# A nanobody against a putative pterin-4-alpha-carbinolamine dehydratase

The target is a putative pterin-4-alpha-carbinolamine dehydratase from Prochlorococcus marinus, and the binder is a nanobody (VHH) of 125 residues.

Target sequence: MEPYLLRDEELKELVVKIPGWEIKSEQIQREFSFANFIEAFSFMTKVALICEKYNHHPNWENIYSKVIISLNTHDLGGITNLDQTLASEINKIFDQ

Starting design: EVQLVESGGGLVEAGGSLRLSCVASGLTSDLEIMAWFRQVPGQEREFVSHIRVDDDKTYYADSVKGRFTISRDNAKNAMYLQMNELKPDDTAVYYCAAVLILYSRGRYRDYRAFWGQGTQVTVSS

Predicted complex (target, then binder):
């Protein structure tokens, strides 16, 4: 997949196309909450596999049962179709 | 504080019509987009239609073009979906969504979507 910057109209639409993600400081970001640390870490492991598949990796943090994931495409200086696609895949993992 | 309340769902026979309403309240910043999505249990939420607030330009999913019409009442922060020629495949929970701009400074713009609780539409054959 070849990444390209999303236009402002596409960014507005993105937040409804991938529920739970918001645009913040040139990144898309979502917080995920789990019952406990094991569930949060298991989620992160599944997400890591998808990130390796796309060769695209988030800035993320885990605080106990919470995971915060932030995505952008540093090489292009913004939010891309690749970020949106990866966010959608992450949502599919969370919704399982 | 931001609340979206859908109404107008119900049971209707195939070929019939329904009009959905969504009223936004508690807005703390400008609306950019109002949208309708629908969801069948066990499936992903599907785009139906949206309207841009600044110029009222409308967009539709292919599956509803020519049958559904989105409109907006600017004075009431309300949005409507007129659904004509309903088919059993239109059966779903319909969600209203609003996109607000929470922050704008220079090139940085922060957007967030707010969602209603949904209204059931059931189309019998």
């Amino acid at each position: 997949m070849e990444p390209y910057l999303l236009r402002d109209e596409e960014l507005k639409e993105l937040v409804v196309k991938i529920p739970g993600w918001e645009i913040k400081s040139e990144q898309i970001q979502r917080e995920f909450s789990f019952a406990n640390f094991i569930e949060a870490f298991s989620f992160m492991t599944k997400v890591a596999l998808i990130c390796e598949k796309y060769n695209h990796h988030p800035n993320w943090e885990n605080i106990y049962s919470k995971v915060i994931i932030s995505l952008n495409t540093h090489d292009l200086g913004g939010i891309t179709n690749l970020d949106q696609t990866l966010a959608s895949e992450i949502n599919k993992i969370f919704d399982q | 504080e931001v609340q979206l309340v859908e109404s107008g769902g119900g049971l209707v026979e195939a070929g019939g019509s329904l009009r959905l309403s969504c009223v936004a309240s508690g807005l703390t910043s400008d609306l950019e987009i109002m949208a309708w999505f629908r969801q069948v249990p066990g499936q992903e939420r599907e785009f139906v239609s949206h309207i841009r607030v600044d110029d009222d330009k409308t967009y539709y999913a292919d599956s509803v073009k020519g049958r559904f019409t989105i409109s907006r009442d600017n004075a009431k922060n309300a949005m409507y979906l007129q659904m004509n020629e309903l088919k059993p495949d239109d059966t779903a929970v319909y969600y209203c969504a609003a996109v607000l701009i929470l922050y704008s400074r220079g090139r940085y713009r922060d957007y967030r979507a707010f969602w209603g609780q949904g209204t059931q539409v059931t189309v019998s054959s």

The site lies near the target's N terminus. A helical stretch presents the charged D8, E9, K12 and E13 alongside the hydrophobic L11, V15 and V16. Next to it, a strand carrying E22, I23 and K24 runs into a loop at S25 and E26. At the start, the binder's CDR1 and CDR2 face the charged side of the helix, framework residues reach V16, and CDR3 spans helix and strand.

Residues are numbered sequentially along each chain, without an antibody numbering scheme. All structures and outcomes here come from computation, and none has been measured. Each trial edits the binder and is compared with the working design, meaning the best one so far.

## The binder's loops against helix and strand

What is the expected effect of D110V on binding? It is likely to be severely impaired. In CDR3, D110 lies against the target's I23 and K24 and hydrogen-bonds to the backbone of S25. With valine, no reliable complex emerges. Its branched, nonpolar side chain cannot hydrogen-bond and may fit poorly beside the strand.

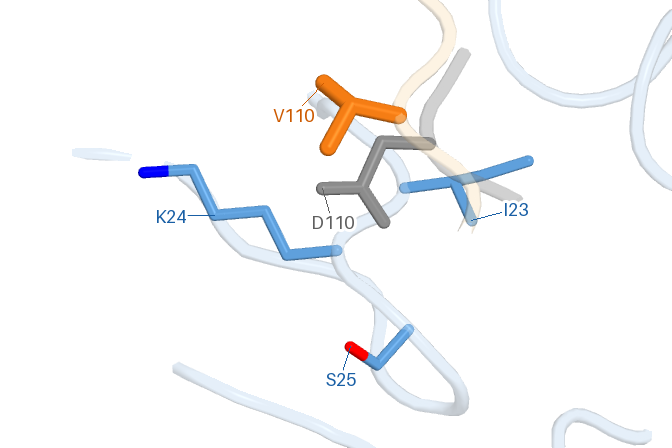
D110V beside the target's I23, K24 and S25, with the old side chain in gray, the new one in orange and target residues in blue. In every panel, a dashed line is a polar contact in that particular model; the text counts only contacts that most of the models share.

Could A97L cost the binder some of its predicted grip? Yes, the modelled grip loosens greatly. A97, at the base of CDR3, only grazes the target's V16. Leucine might seem a natural partner for valine, but the variant has no dependable pose, which suggests there is too little room for it.

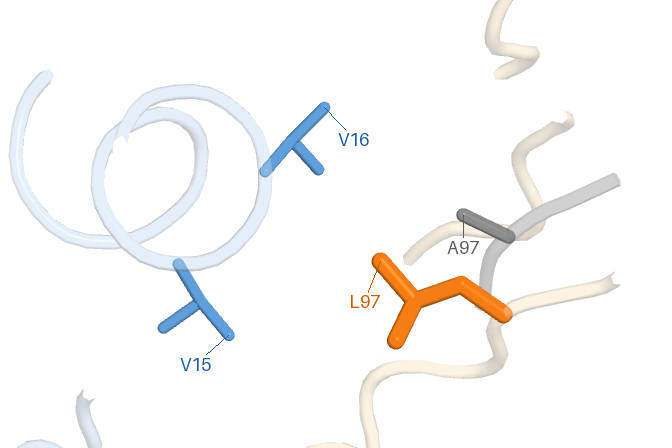
A97L with the target's V15 and V16.

Is weaker binding predicted with I33L? No, better binding is predicted. In CDR1, I33 packs against the target's K12 and E13, whereas leucine only brushes them, so the contacts do not explain the gain. Moving the branch away from the backbone may let the loop settle more comfortably. L33 joins the working design.

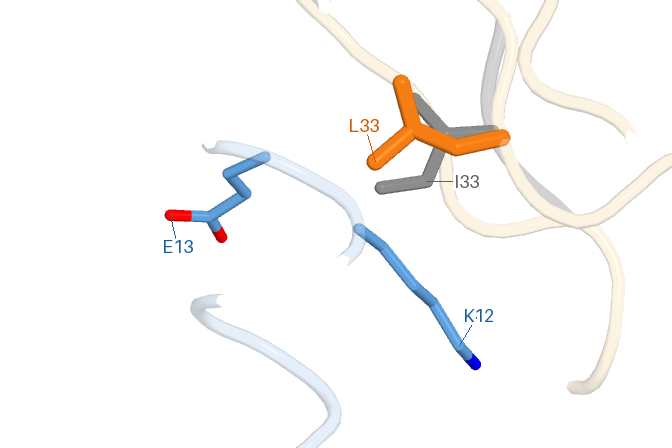
I33L next to the target's K12 and E13.

Does predicted binding rise after E32Q/V99F/R109Y/Y111W? No, it falls sharply, and the binder cannot be placed with confidence. E32 in CDR1 forms a salt bridge with the target's K12, which glutamine cannot keep. In CDR3, V99 rests on the target's V15 and R109 skims D8 and I23. The binder's Y111 nestles among the target's D8, L11, K12, V15 and I23, hydrogen-bonding to D8 and pairing its backbone with that of I23. Lost charge or added bulk could be responsible, but no edit can be singled out.

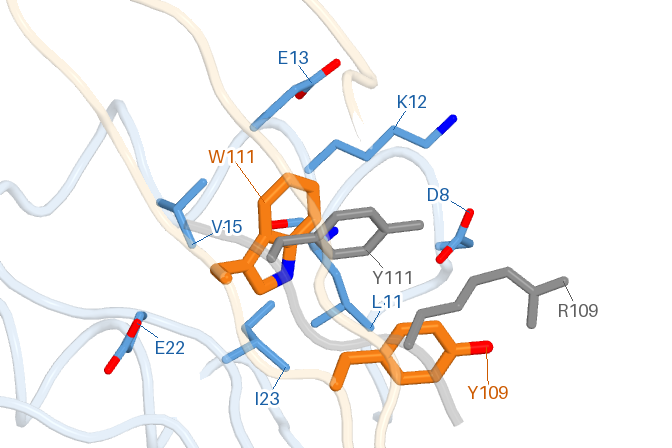
Y111W and R109Y overlaid on the working design's pose, with target residues including D8, L11, K12, V15 and I23.

## The rim and centre of the interface

Is predicted binding better after D30P, or not? It is not better, just about unchanged. Neither aspartate nor proline at this CDR1 position makes lasting contact with the target. A salt bridge appears elsewhere, between the binder's R107 and the target's E26, without a net benefit. The working design keeps D30.

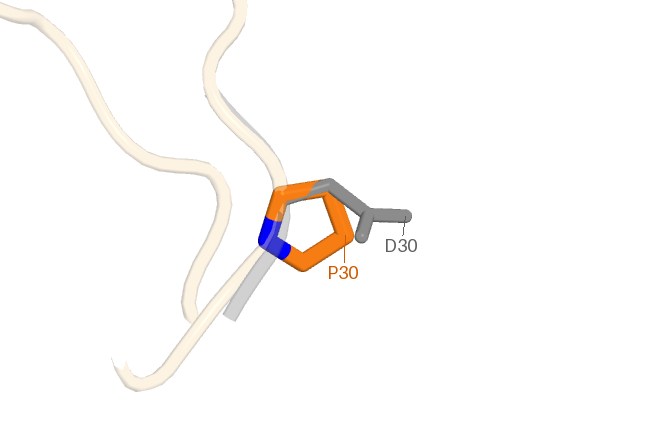
D30P, with no target residue near enough to be drawn.

Does A113V tend to improve or spoil modelled binding? It tends to spoil it badly. A113 in CDR3 sits against the target's V15, and valine leaves the placement of the binder uncertain. As at position 97, the likely lesson is that a small side chain already fills the available space.

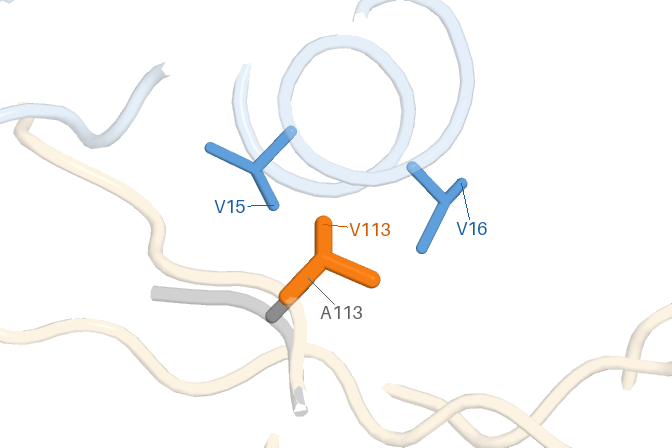
A113V overlaid on the working design's pose, near the target's V15 and V16.

What binding outcome is expected for E32I/L33Y/H50R/Y111F? It is likely to be heavily impaired, with no trustworthy pose. Isoleucine removes the charge that E32 offers the target's K12, and phenylalanine lacks the hydroxyl that Y111 can offer D8. Tyrosine enlarges L33, which lightly touches the target's K12 and E13, while arginine lengthens the CDR2 residue H50, which lies against E13. Any of these could contribute.

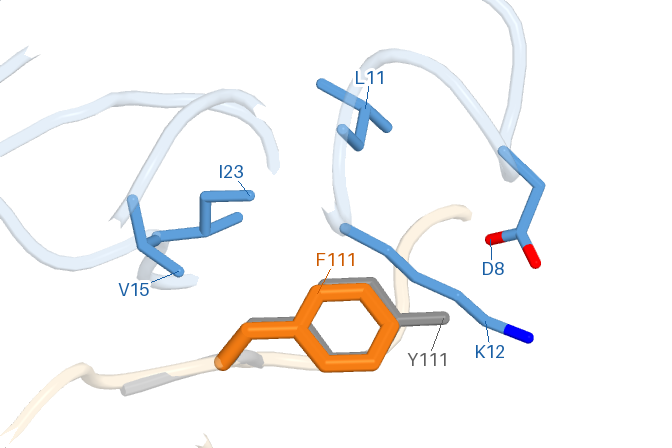
Y111F among the target's D8, L11, K12, V15 and I23.

Might D54S/V99R/L102I/Y108M weaken the predicted grip? Yes, the modelled grip loosens drastically, and no convincing complex forms. D54 in CDR2 and L102 in CDR3 only graze the target's K12 and E22, respectively, while Y108 in CDR3 leans on E26. V99R puts a long, charged side chain where valine meets the target's hydrophobic V15. That is a plausible mismatch, though this trial does not isolate it.

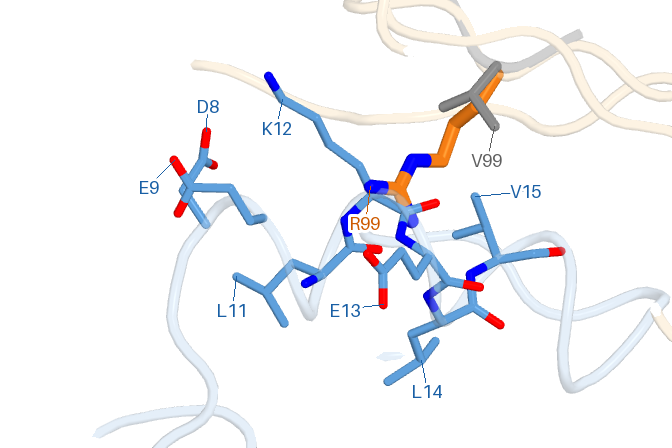
V99R overlaid on the working design's pose, with target helix residues including L11, K12, E13 and V15.

Is the L102V variant expected to bind less well than the working design? Yes, much weaker binding is predicted. The faint contact between L102 and the target's E22 disappears, but the larger changes lie farther along CDR3. The binder's D110 loses its packing on the target's K24 and its hydrogen bond to S25, and Y111 loses its backbone pairing with I23. Leucine probably supports the loop shape that lines these residues up with the strand.

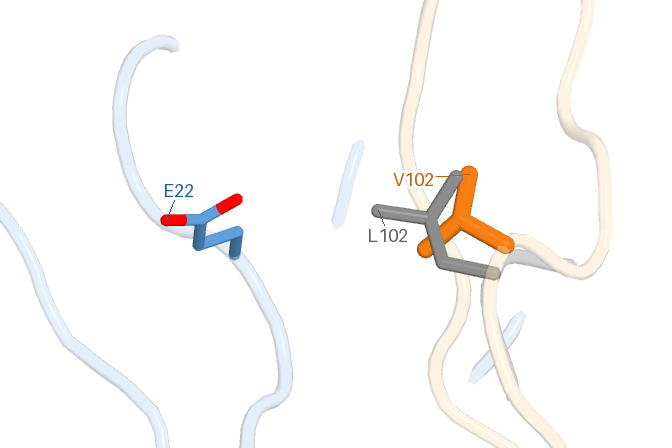
L102V near the target's E22.

Does computed binding rise with E32D/R52S/D54E/Y108R? No, it drops steeply, and the pose becomes unreliable. Aspartate keeps the charge of E32 but has less reach toward the target's K12, while glutamate lengthens D54 near the same lysine. Serine replaces R52 in CDR2, which by now only skims the target's E9, and arginine replaces the Y108 ring against E26. The charge pairings look sensible, so geometry may be at fault, but the cause is unresolved.

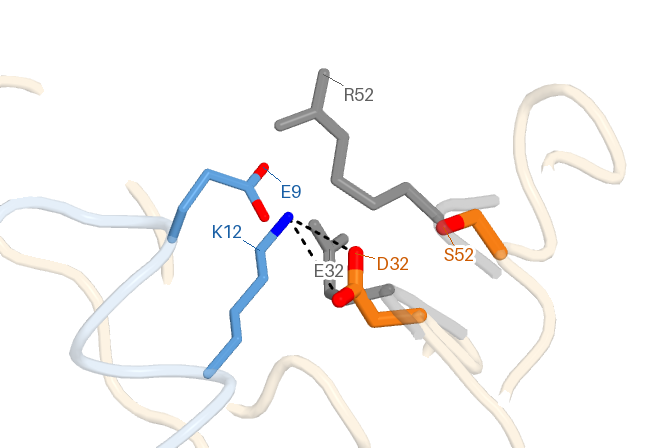
E32D and R52S with the target's E9 and K12.

## CDR2 and the charged face of the helix

Is modelled binding better after R52G, or not? It stays roughly the same. Arginine forms a salt bridge with the target's E9 in the starting design, but has only a glancing contact in the working design. Glycine makes no steady contact at all, so the arginine appears to add little. The edit is not kept.

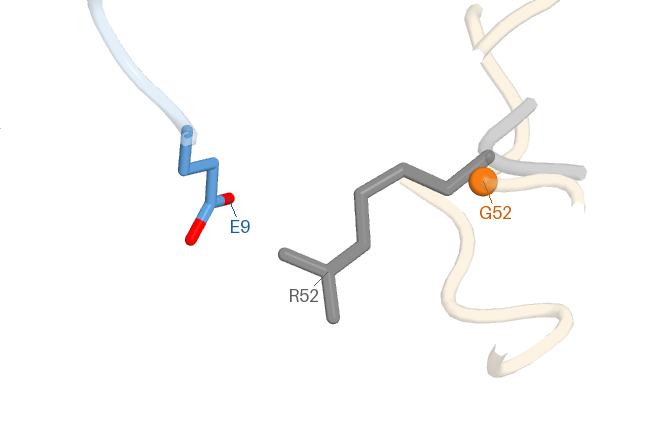
R52G beside the target's E9.

Does R52F tend to improve or spoil predicted binding? It tends to improve it. Where arginine hardly reaches the target's E9, phenylalanine packs against E9, K12 and E13, and the binder's L33 now settles onto K12 and E13 too. These target residues have hydrocarbon stems beneath their charged tips, which probably give the ring a surface to lie on. The gain comes even though the binder's D55 ends up near the like-charged E9. F52 is carried forward.

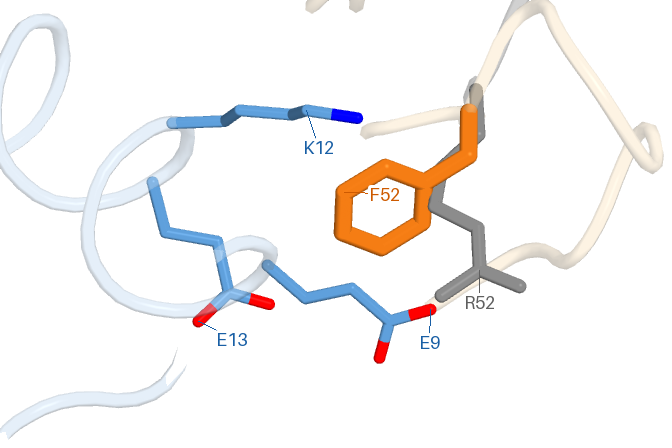
R52F with the target's E9, K12 and E13.

How is D55T expected to affect binding? It is likely to be comparable to that of the working design. Threonine removes the negative charge that CDR2 holds near the target's E9 and makes no lasting contact of its own. The repulsion may be mild, perhaps because water screens it. D55 stays.

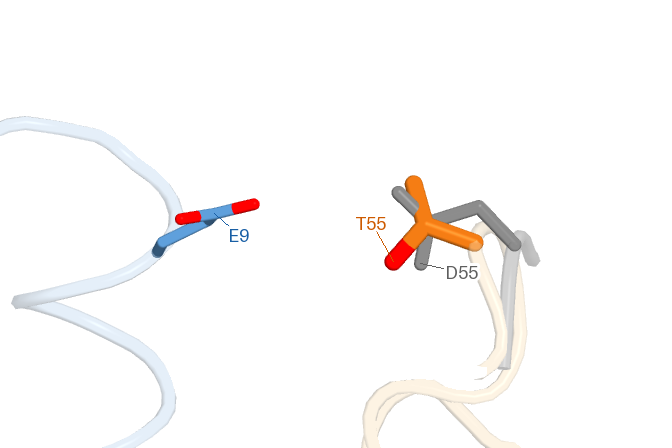
D55T near the target's E9.

## CDR3 along the target's strand

Could R112W cost the binder some of its modelled grip? Yes, the predicted grip loosens severely. In the working design, R112 lies against the target's E22 and forms a salt bridge with it. Tryptophan yields no credible pose. A broad, rigid, uncharged ring probably suits this polar part of the strand poorly.

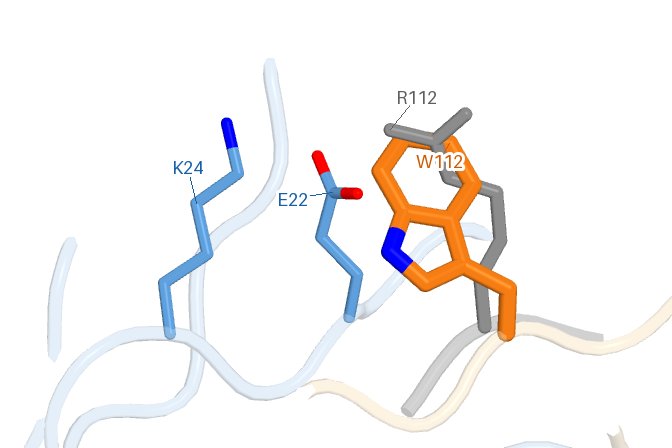
R112W beside the target's E22 and K24.

Is weaker binding expected from R112K? No, comparable binding is predicted. Lysine still packs against the target's E22, although the salt bridge is gone. That particular bridge therefore seems dispensable as long as the side chain remains long, flexible and positive. The working design retains R112 after this trial.

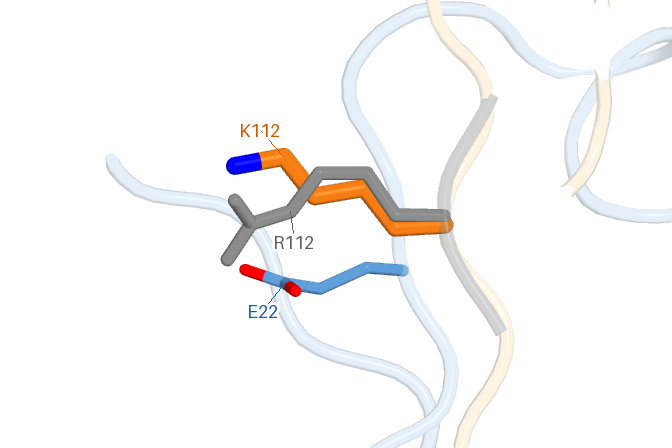
R112K against the target's E22.

Does predicted binding rise after Y59G/V99L/Y108F/Y111I? No, it falls a long way, with no well-defined complex. Glycine removes a CDR2 ring that brushes the target's E9 and E13, leucine enlarges V99 against V15, and phenylalanine drops the Y108 hydroxyl near E26. Isoleucine takes away both the ring and the hydroxyl of Y111. That loss is a natural suspect given how much of the target the tyrosine touches, but the edits cannot be separated.

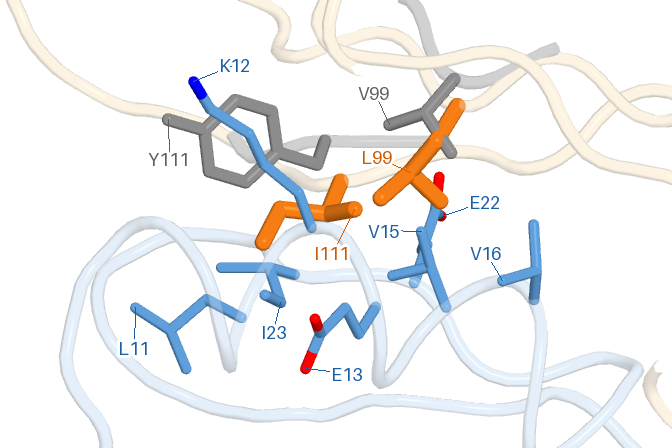
Y111I and V99L overlaid on the working design's pose, with target residues including L11, K12, V15 and I23.

Is computed binding better after D56G/Y108K/R109K/R112K, or not? Better, yes. K109 forms a salt bridge with the target's D8, which arginine only grazed. K108 keeps the contact with E26 while bringing positive charge near it, and K112 rests on E22 without the arginine's salt bridge. Position 56 in CDR2 has no steady target contact before or after. Lysines plausibly complement this acidic rim, but R112K alone made little difference and no edit can be given the credit. All four are carried forward.

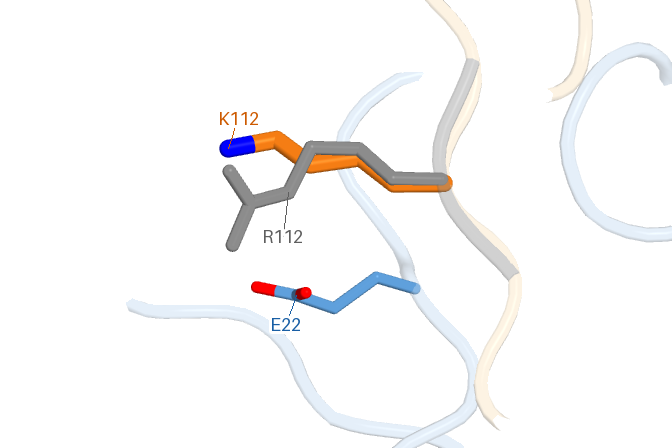
R112K, one of this trial's edits, beside the target's E22.

Does D110S tend to improve or spoil predicted binding? It tends to spoil it considerably. Serine hydrogen-bonds to the backbone of the target's I23, giving up the aspartate's bond to S25 and its packing on I23 and K24. Its neighbours adjust: the binder's K108 moves from the target's E26 to S25, K109 pairs its backbone with S25, and K112 gains a salt bridge with E22. These contacts do not compensate. Together with D110V, this suggests that the aspartate holds CDR3 in a favourable position along the strand.

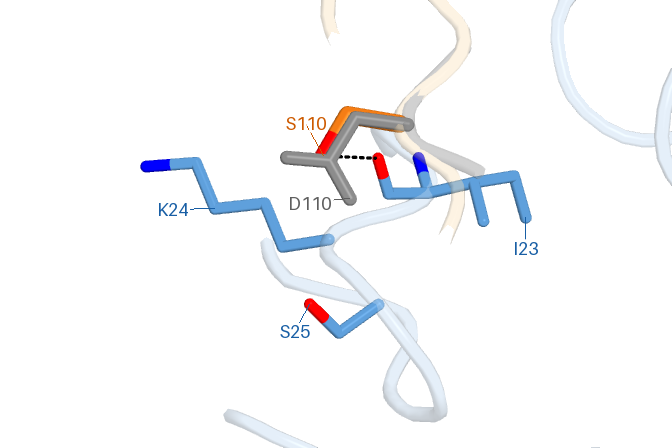
D110S with the target's I23, K24 and S25.

## The whole interface

The best design overall carries I33L/R52F/D56G/Y108K/R109K/R112K. It is predicted to bind far better than the starting design, and its interface is modelled with confidence.

Final design: EVQLVESGGGLVEAGGSLRLSCVASGLTSDLELMAWFRQVPGQEREFVSHIFVDDGKTYYADSVKGRFTISRDNAKNAMYLQMNELKPDDTAVYYCAAVLILYSRGRKKDYKAFWGQGTQVTVSS

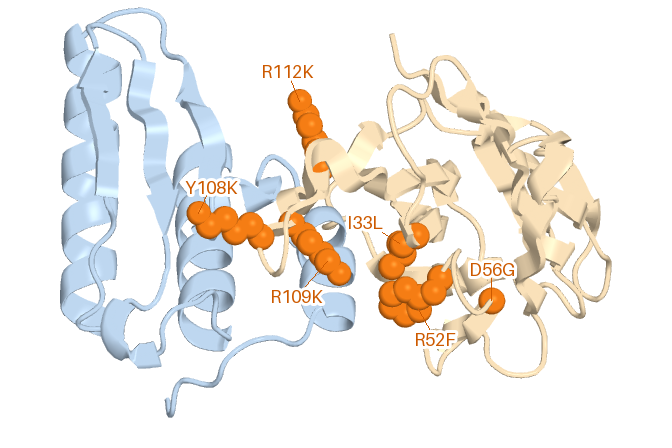
The final complex, with the target in pale blue, the binder in pale orange and side chains that differ from the start as orange spheres.

The predictions favor a CDR3 that fits closely between the target's helix and strand. The binder's D110 holds the target's I23 to S25, with L102 apparently supporting the loop. Y111 covers the target's L11, K12, V15 and I23 and hydrogen-bonds to D8. Near the target's V15 and V16, the predictions favor alanine at binder positions 97 and 113, while V99, F37 and W115 supply further hydrophobic contact.

On the charged face of the helix, they favor leucine at binder position 33 and phenylalanine at 52, lying across the target's side chains. The binder's E32 pairs with the target's K12, and H50 hydrogen-bonds to E13. Keeping E32, H50, V99 and Y111 is prudent, although they are only ever changed in combination with other edits. At the acidic rim, the favored set includes lysines at binder positions 108, 109 and 112, facing the target's E26, D8 and E22.

The changes to avoid are added bulk at binder positions 97 and 113, a large aromatic at 112, a shorter side chain at 102 and loss of the aspartate at 110. Positions 30 and 55 appear more tolerant, but the edits tried there bring no predicted gain.